Client: My target is ribonuclease H from Gammaproteobacteria, an enzyme that cuts RNA in RNA–DNA hybrids. The site covers a helix near its C terminus and neighbouring strands and loops.

The target sequence: METTVTSNAKEVINAYTDGSCITQKCLGGWAFILTRADKELERSGHERKTTSNRMELTAAIKALEVIYKKYPNNPITVHTDSQYVKNGITTWIRCWKRNGWRRSDRKPVLNADLWQKLDELNESMNVSWEWVKAHNGHPLNERVHMLAYSAIPQK

My starting nanobody: DVQLVESGGGLVQPGGSLRLSCAASGFTLSEYLAGWFRQAPGKEREFIGAISAYTDRTFYAVSEWGRFTISRDNSKNTLYLQMNSLRPEDTAVYYCAAVRPDPGKPPNRIGYWGQGTLVTVSS

Co-folded model of the target and the binder:
């Protein structure tokens, strides 16, 4: 009898992601923390002329891209407080894909560039999504909030 | 007028201790996730640790950071960083920051930085 190694319990990769934006300046930061067993990896970055929704998407994409390169066959849980990401993943994306990434007024879906990247990563791996409340007191969620904020350029 | 003002930096010998303060004005610090960062010359800014909004729960960057302790005194609207057993590699500008969700635009954040205080650890 032949079984694949992928049927054994692989470690879950947890990705804690956050995006942040200073509204009046359109300056944004993103961050993620990946945990696997006793190891952590954190990354952050920034963008100018952006929005908080784009930073939330970017954080998730960047986290999944690192996982895709290193652990593409592990189960993944992404933790986010973004209602925007939740609504897209759970509801909007099915309709957008059927309609060629166009809204009912035939204009392109907002942030379609990032949504398409996220969809490809989400479908190419074993991803589960955990929707968390902002400022929920969980240490890694709060840490990633500080990292995303700290990545925003001060000037 | 919203401000965060750090103080307590200076020159200290290896093995010494310092307590940094970050006084907030114009807002209630305990309503914010508040924490400390540092930036050594030529290096990226590094997260040290933070204290949660409304609670006394603290958390720190994963590493050998057993030497630093964060606390908040709500009556003085002030965040503290107690640094012990200081080493030359702890030399950096230390910044405090506070962040919360923007109540008018919940996906956005409201946040403030202090201007920093220099800590030099040298013989």
């Amino acid at each position: 009898m032949e079984t694949t190694v992928t049927s054994n319990a692989k470690e879950v990769i947890n990705a804690y992601t956050d995006g942040s934006c200073i509204t009046q300046k359109c300056l944004g930061g993103w961050a993620f923390i990946l945990t696997r067993a006793d190891k952590e990896l954190e990354r952050s970055g920034h963008e100018r002329k952006t929005t908080s929704n784009r930073m939330e998407l970017t954080a998730a994409i960047k986290a999944l891209e690192v996982i895709y390169k290193k652990y593409p066959n592990n189960p993944i849980t992404v933790h986010t407080d973004s209602q925007y990401v939740k609504n897209g993943i759970t509801t909007w994306i099915r309709c957008w894909k059927r309609n060629g990434w166009r809204r009912s007024d035939r204009k392109p879906v907002l942030n379609a560039d990032l949504w398409q990247k996220l969809d490809e990563l989400n479908e190419s791996m074993n991803v589960s999504w955990e929707w968390v409340k902002a400022h929920n007191g969980h240490p890694l969620n709060e840490r990633v909030h500080m990292l995303a904020y700290s990545a925003i350029p001060q000037k | 007028d919203v401000q965060l003002v750090e103080s307590g930096g200076g020159l200290v010998q290896p093995g010494g201790s310092l307590r940094l303060s970050c006084a907030a004005s114009g807002f209630t610090l305990s309503e914010y996730l508040a924490g400390w960062f540092r930036q050594a010359p030529g290096k990226e800014r590094e997260f040290i640790g933070a204290i949660s909004a409304y609670t006394d729960r603290t958390f720190y960057a994963v590493s050998e950071w057993g030497r630093f302790t964060i606390s908040r005194d709500n009556s003085k609207n002030t965040l503290y960083l107690q640094m012990n057993s200081l080493r030359p590699e702890d030399t950096a500008v230390y910044y405090c920051a506070a962040v919360r969700p923007d109540p008018g635009k919940p996906p956005n954040r409201i946040g403030y930085w202090g201007q920093g205080t220099l800590v030099t650890v040298s013989s």

Consultant: Every structure and binding effect I describe is a computed prediction, not a measurement. Numbering runs sequentially along each chain, without an antibody scheme. Residues belong to the nanobody unless marked as the target's.

Client: The first mutant is R100I+G111S, in CDR3. Arg100 grazes target His135, and the Gly111 backbone hydrogen-bonds to target Tyr149. Is it a worse binder than the start?

Consultant: Yes, it is predicted to bind far worse, and it has no reliable placement on the target. Serine may crowd a spot suited to glycine, though either substitution could be responsible. The start remains our reference, meaning the best design so far, on which each mutant is built.

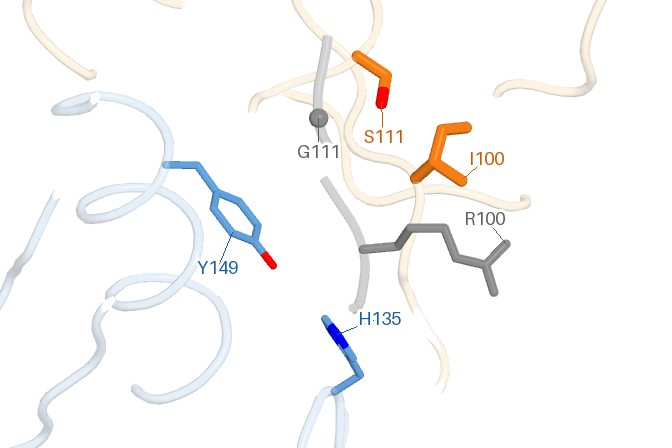
G111S and R100I near target His135 and Tyr149, with old side chains gray, new ones orange and target residues blue. Only one of the repeated predictions is pictured each time, with dashes for its possible hydrogen bonds; the description keeps to bonds found in a majority of the models.

Client: Ser52 in CDR2 hydrogen-bonds to target Glu142, and the backbone of Tyr112 in CDR3 to target Tyr149. Would S52N+Y112Q help or hurt the interaction?

Consultant: Hurt, by prediction. The binding mode becomes uncertain. Asparagine may be too long to reproduce serine's bond, but its effect can't be separated from the glutamine's.

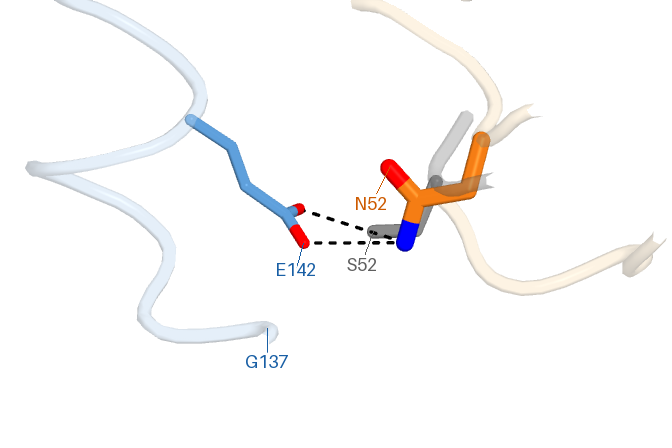
S52N beside target Gly137 and Glu142.

Client: D102T+Y112I replaces that tyrosine again, along with CDR3's Asp102, which has no lasting target contact. Where does it land relative to the reference?

Consultant: Far below it in predicted binding, with no dependable arrangement of the complex. Branching close to the backbone in both new residues might distort the loop.

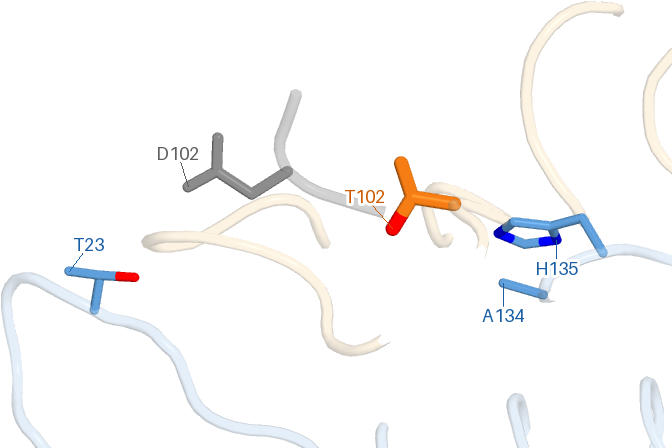
D102T laid onto the reference pose, with target Thr23, Ala134 and His135.

Client: I only have budget for mutants that improve binding. Does A97Y+D102Q qualify? Ala97, at the base of CDR3, brushes target Met146 and Tyr149.

Consultant: It doesn't; predicted binding drops sharply. No convincing complex emerges. I suspect that tyrosine is too large for alanine's space, although the change at 102 may contribute.

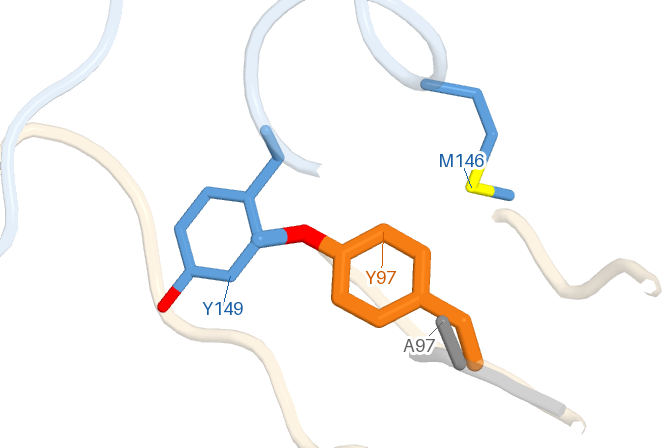
A97Y next to target Met146 and Tyr149.

Client: G111E alone replaces the glycine whose backbone bonds to target Tyr149. Is that a worse binder than the reference?

Consultant: Yes, predicted binding is far worse, and the docking is unresolved. This isolates position 111. Like the serine mutant, it suggests that a side chain obstructs the close approach, or that the backbone needs a shape glycine adopts easily.

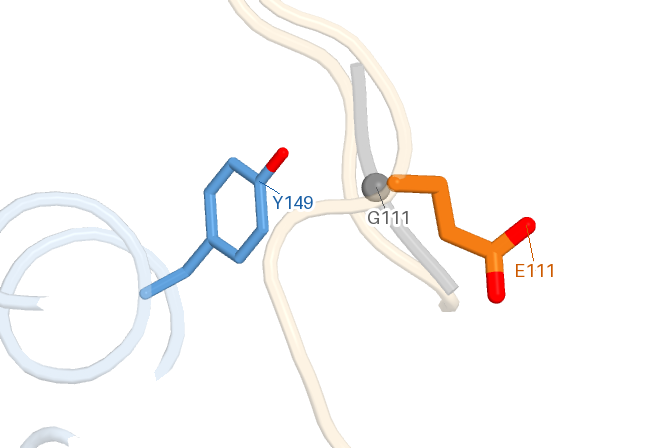
G111E superimposed on the reference pose, near target Tyr149.

Client: Asn108 in CDR3 hydrogen-bonds to the target's Thr23 and Ser52. Would N108L help or hurt?

Consultant: Neither, really, in the predictions. Leucine rests against target Cys21 and Thr23, so nonpolar contact may compensate for the lost bonds. The reference keeps Asn108.

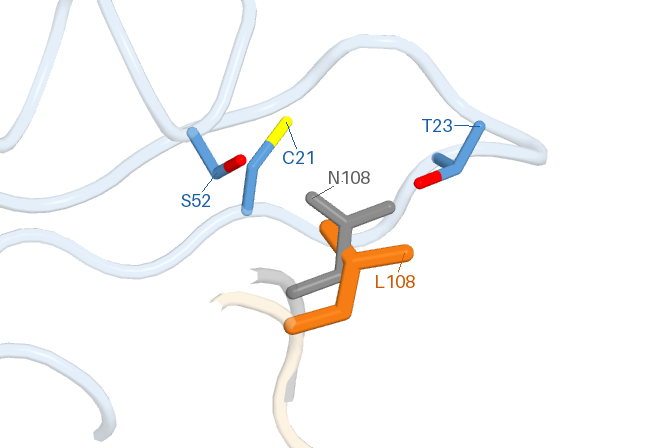
N108L with target Cys21, Thr23 and Ser52.

Client: In CDR3, Lys105 skims target Thr23, while Pro107 skims target Gly19, Ser52 and Asn53. Where does K105R+P107G land?

Consultant: Above the reference in predicted binding, so both substitutions carry forward. Arg105 lightly touches target Thr23 and Gln24, and Gly107 target Cys21 and Ser52. Such faint contacts don't explain the gain. Removing proline's rigidity may let the loop settle, but neither change is isolated here.

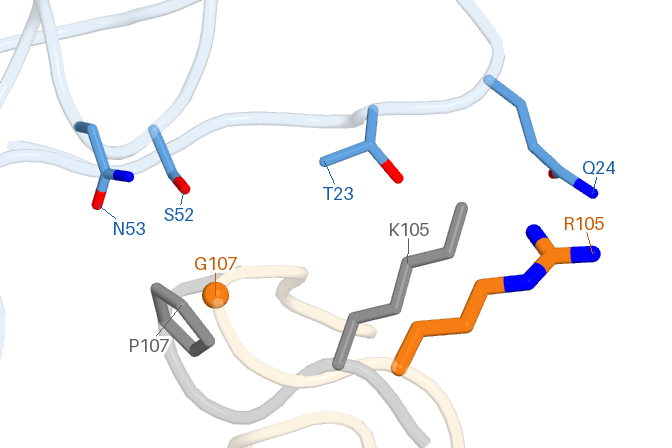
P107G and K105R near target Thr23, Gln24, Ser52 and Asn53.

Client: S52Y replaces the nanobody serine bonded to target Glu142. Does it qualify for my budget?

Consultant: It doesn't; computed binding falls steeply, leaving no trustworthy pose. Together with the asparagine mutant, this suggests that the position needs a small hydrogen-bond donor.

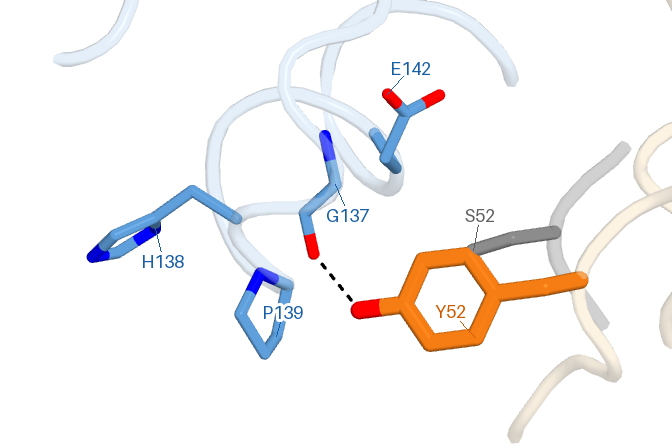
S52Y among target Gly137, His138, Pro139 and Glu142.

Client: Arg57 in CDR2 bonds to the backbone of target Gly137 and lies against target Pro139, while Gly107 has only those faint contacts. Is binding worse after R57V+G107N?

Consultant: Yes, it is predicted to be worse. Val57 scarcely reaches target Pro139, and Asn107 grazes target Asp81 and Ser82. Although the nanobody's Arg109 gains a salt bridge to target Asp81, losing reach at 57 or flexibility at 107 may cost more.

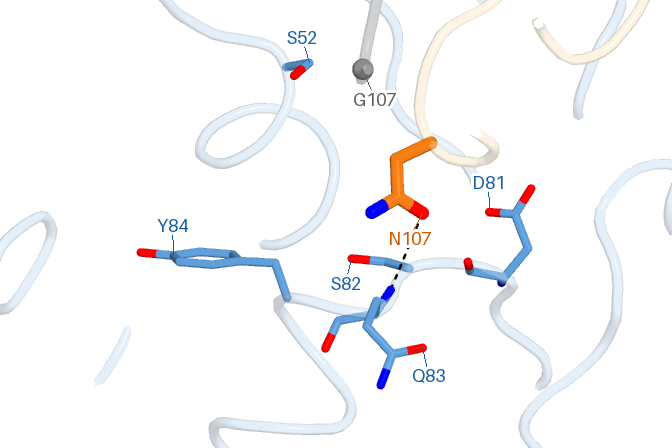
G107N with target Ser52, Asp81, Ser82, Gln83 and Tyr84.

Client: Asn108 now sits against target Thr23, bonding to its backbone and side chain, and Tyr112 keeps its backbone bond to target Tyr149. Would N108A+Y112L help or hurt?

Consultant: Hurt, as modelled. Ala108 only brushes target Cys21 and Thr23, and Leu112 loses steady contact. Those losses seem to outweigh Arg105 settling against target Thr23 and Arg109 pairing with target Asp81. Unlike leucine at 108, alanine has little surface to offer in place of hydrogen bonds.

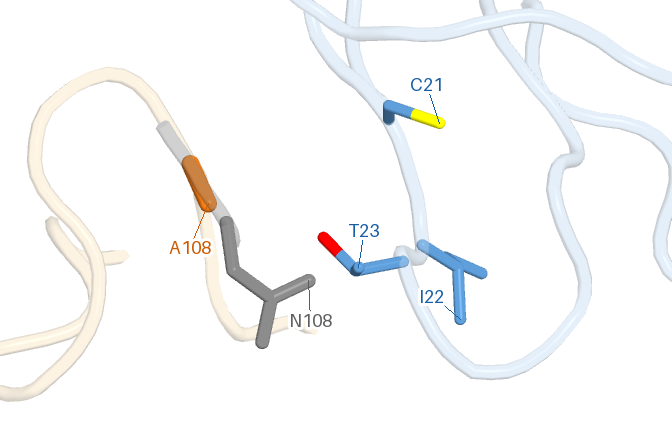
N108A beside target Cys21, Ile22 and Thr23.

Client: Leu33 in CDR1 contacts target Glu142 and Met146, and Phe59 in CDR2 covers target Pro139, Glu142 and Arg143. Where does L33T+F59Y land?

Consultant: Below the reference in predicted binding. Both new hydroxyls bond to target Glu142, and both positions keep their partners. Arg109 also pairs with target Asp81, but framework Phe47 loses contact with target Met146. The added bonds may not repay the cost of burying polar groups.

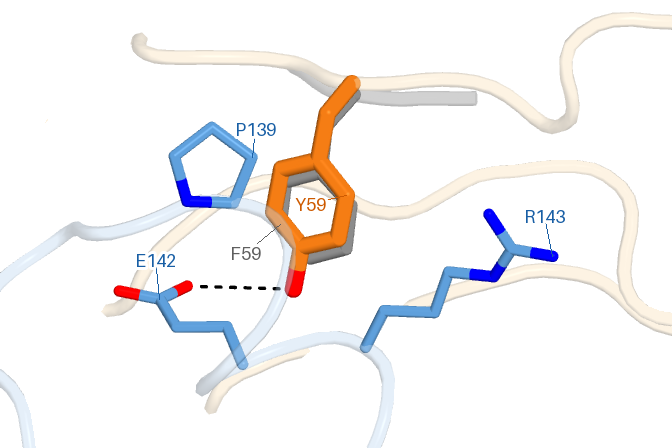
F59Y against target Pro139, Glu142 and Arg143.

Client: In CDR3, Ala97 just reaches target Met146, and Val99 leans on target Tyr149. Does A97W+V99T earn a place in my budget?

Consultant: It doesn't; expected binding is far lower, with no clear binding mode. As with tyrosine, bulk at 97 is a plausible cause, though making position 99 polar could also matter.

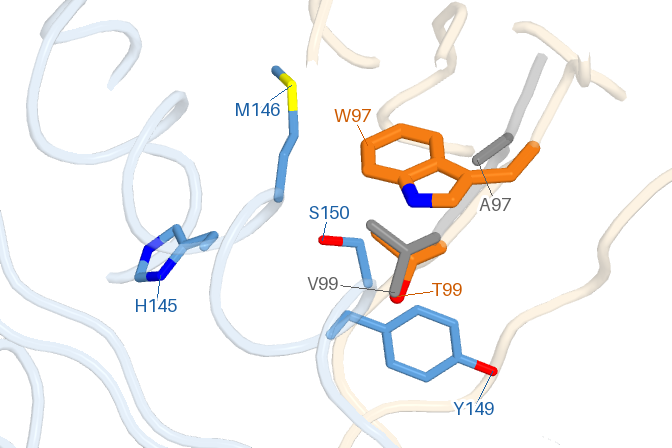
A97W and V99T near target His145, Met146, Tyr149 and Ser150.

Client: Pro101 in CDR3 has no persistent target contact in the reference. Is the nanobody a worse binder after P101N?

Consultant: No, it is predicted to bind better, and this becomes the reference. Asn101 only grazes target Ala134 and His145. Elsewhere, framework Arg45 gains a hydrogen bond to the backbone of target Ser150, and Arg109 gains bonds to target Ser20 and the target's Gly19 backbone. The benefit may be indirect, with a less constrained loop seating better.

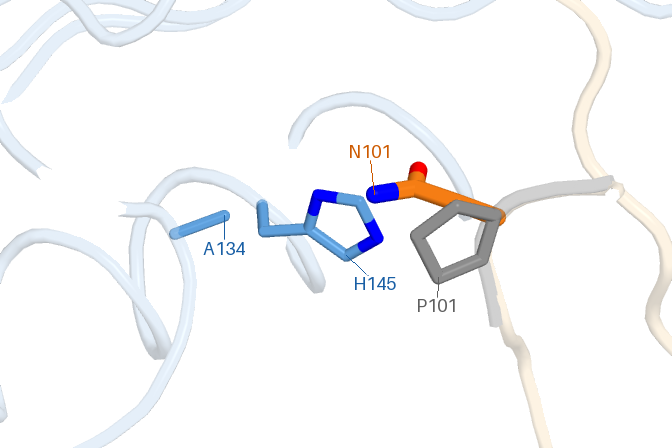
P101N with target Ala134 and His145.

Client: Arg105 now rests on target Gln24. Would going back to lysine, R105K, help or hurt?

Consultant: Neither, really; predicted binding is about the same, and Arg105 stays. Lysine hydrogen-bonds to target Thr23 instead. The two seem interchangeable, which points to P107G as the likelier source of the earlier paired gain.

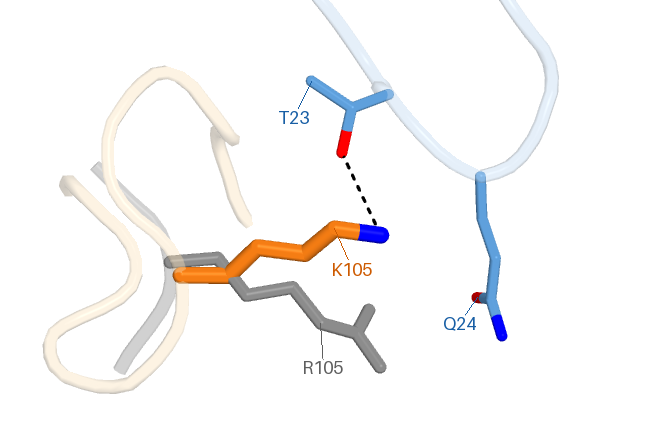
R105K beside target Thr23 and Gln24.

Client: Arg57 lies against target Gly137. In CDR3, Arg109 forms a salt bridge with target Asp18, hydrogen-bonds to target Gly19, Ser20 and His145, and pairs backbones with target Cys21. Where does R57Y+R109G land?

Consultant: Far below the reference, by prediction. Tyr57 meets target Pro139, and Gly109 has just a backbone bond to target Ser20. Val99 gains contact with target Met146, but Leu33, Asn108 and Tyr112 lose their interactions with target His145, Thr23 and Tyr149, respectively. Glycine may leave a gap and loosen CDR3, though Tyr57 could share the blame.

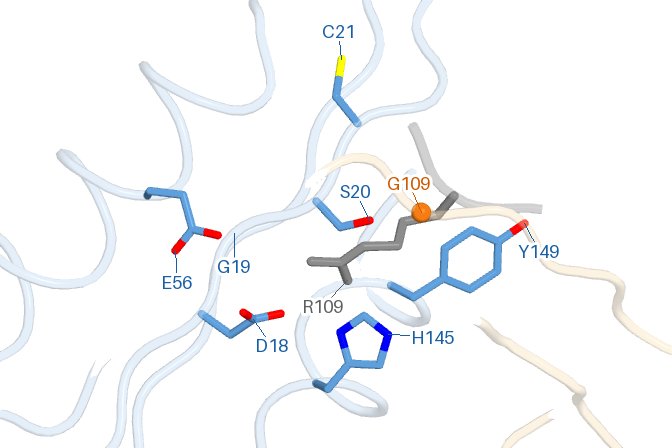
R109G with target residues including Asp18, Ser20, Cys21, His145 and Tyr149.

Client: R105T+R109V replaces that same Arg109, plus the arginine resting on target Gln24. Does it qualify for my budget?

Consultant: It qualifies; predicted binding goes up, and both substitutions join the reference. Thr105 brushes target Thr23. Val109 nestles against target Ser20 and Tyr149 and keeps the backbone pairing with target Cys21. The salt bridge goes, as does Arg45's bond to target Ser150, so neither appears essential. Valine favors an extended backbone and offers nonpolar surface that glycine lacks, which may suit this strand edge, but Thr105 may contribute too.

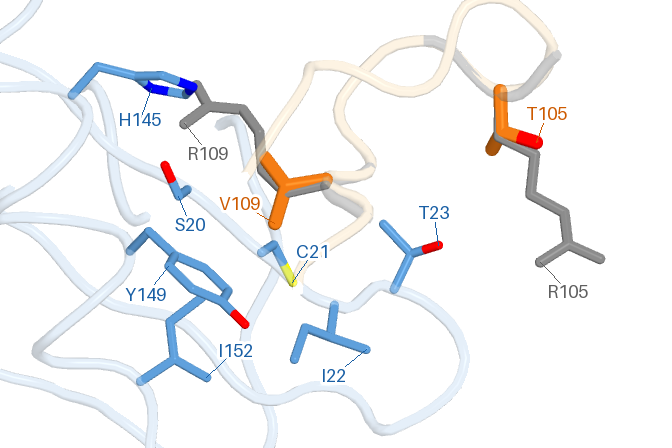
R109V and R105T with target residues including Ser20, Cys21, Thr23 and Tyr149.

Client: Leu33 now fits against target Glu142, His145 and Met146. Is binding worse after L33F?

Consultant: Yes, computed binding is worse, so leucine stays. Phenylalanine contacts target His135 and Glu142, giving up target His145 and Met146, while Phe59 and Val99 pick up that methionine. Leucine's shape probably fits this part of the helix better than a flat ring.

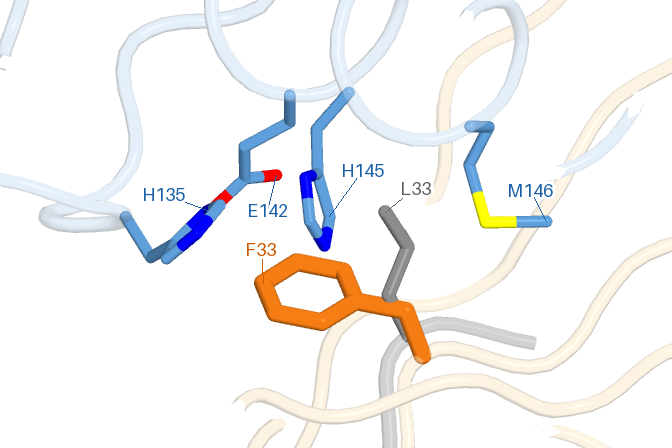
L33F among target His135, Glu142, His145 and Met146.

Client: Which design is best overall?

Consultant: The one carrying P101N+K105T+P107G+R109V, all in CDR3. It is predicted to bind far better than the start, with a confidently modelled interface.

Its sequence: DVQLVESGGGLVQPGGSLRLSCAASGFTLSEYLAGWFRQAPGKEREFIGAISAYTDRTFYAVSEWGRFTISRDNSKNTLYLQMNSLRPEDTAVYYCAAVRNDPGTPGNVIGYWGQGTLVTVSS

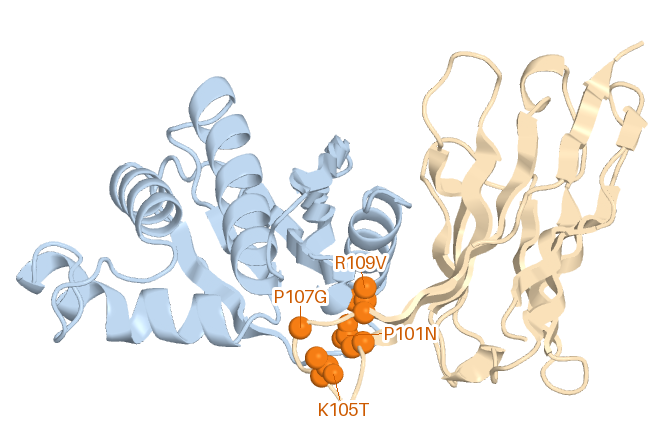
The whole final complex, with the target pale blue, the nanobody pale orange and side chains that differ from the start as orange spheres.

Client: What does this target want from a binder?

Consultant: The predictions favor a largely nonpolar face over the target helix from Pro139 to Ser150. Leu33, Phe37 and Phe47 surround target Met146, Phe59 covers the helix's start, and Val99 and Trp113 meet target Tyr149. They also favor a small donor, Ser52, for target Glu142, and glycine at 111, whose backbone joins Tyr112's in bonding to target Tyr149.

Along the target's strand, they favor a compact hydrophobic residue at 109, pairing backbones with target Cys21, and asparagine or leucine at 108 against target Thr23. Asparagine at 101, which ends up bonded to target His135, and probably glycine at 107 are preferable to proline. Position 105 seems tolerant.

They disfavor bulk at 52 and 97, side chains at 111 and phenylalanine at 33. Replacing Arg57 or Tyr112 also looks risky, although, as at 97, that evidence comes only from paired substitutions. Extra hydrogen bonds or salt bridges alone are no assurance of better predicted binding.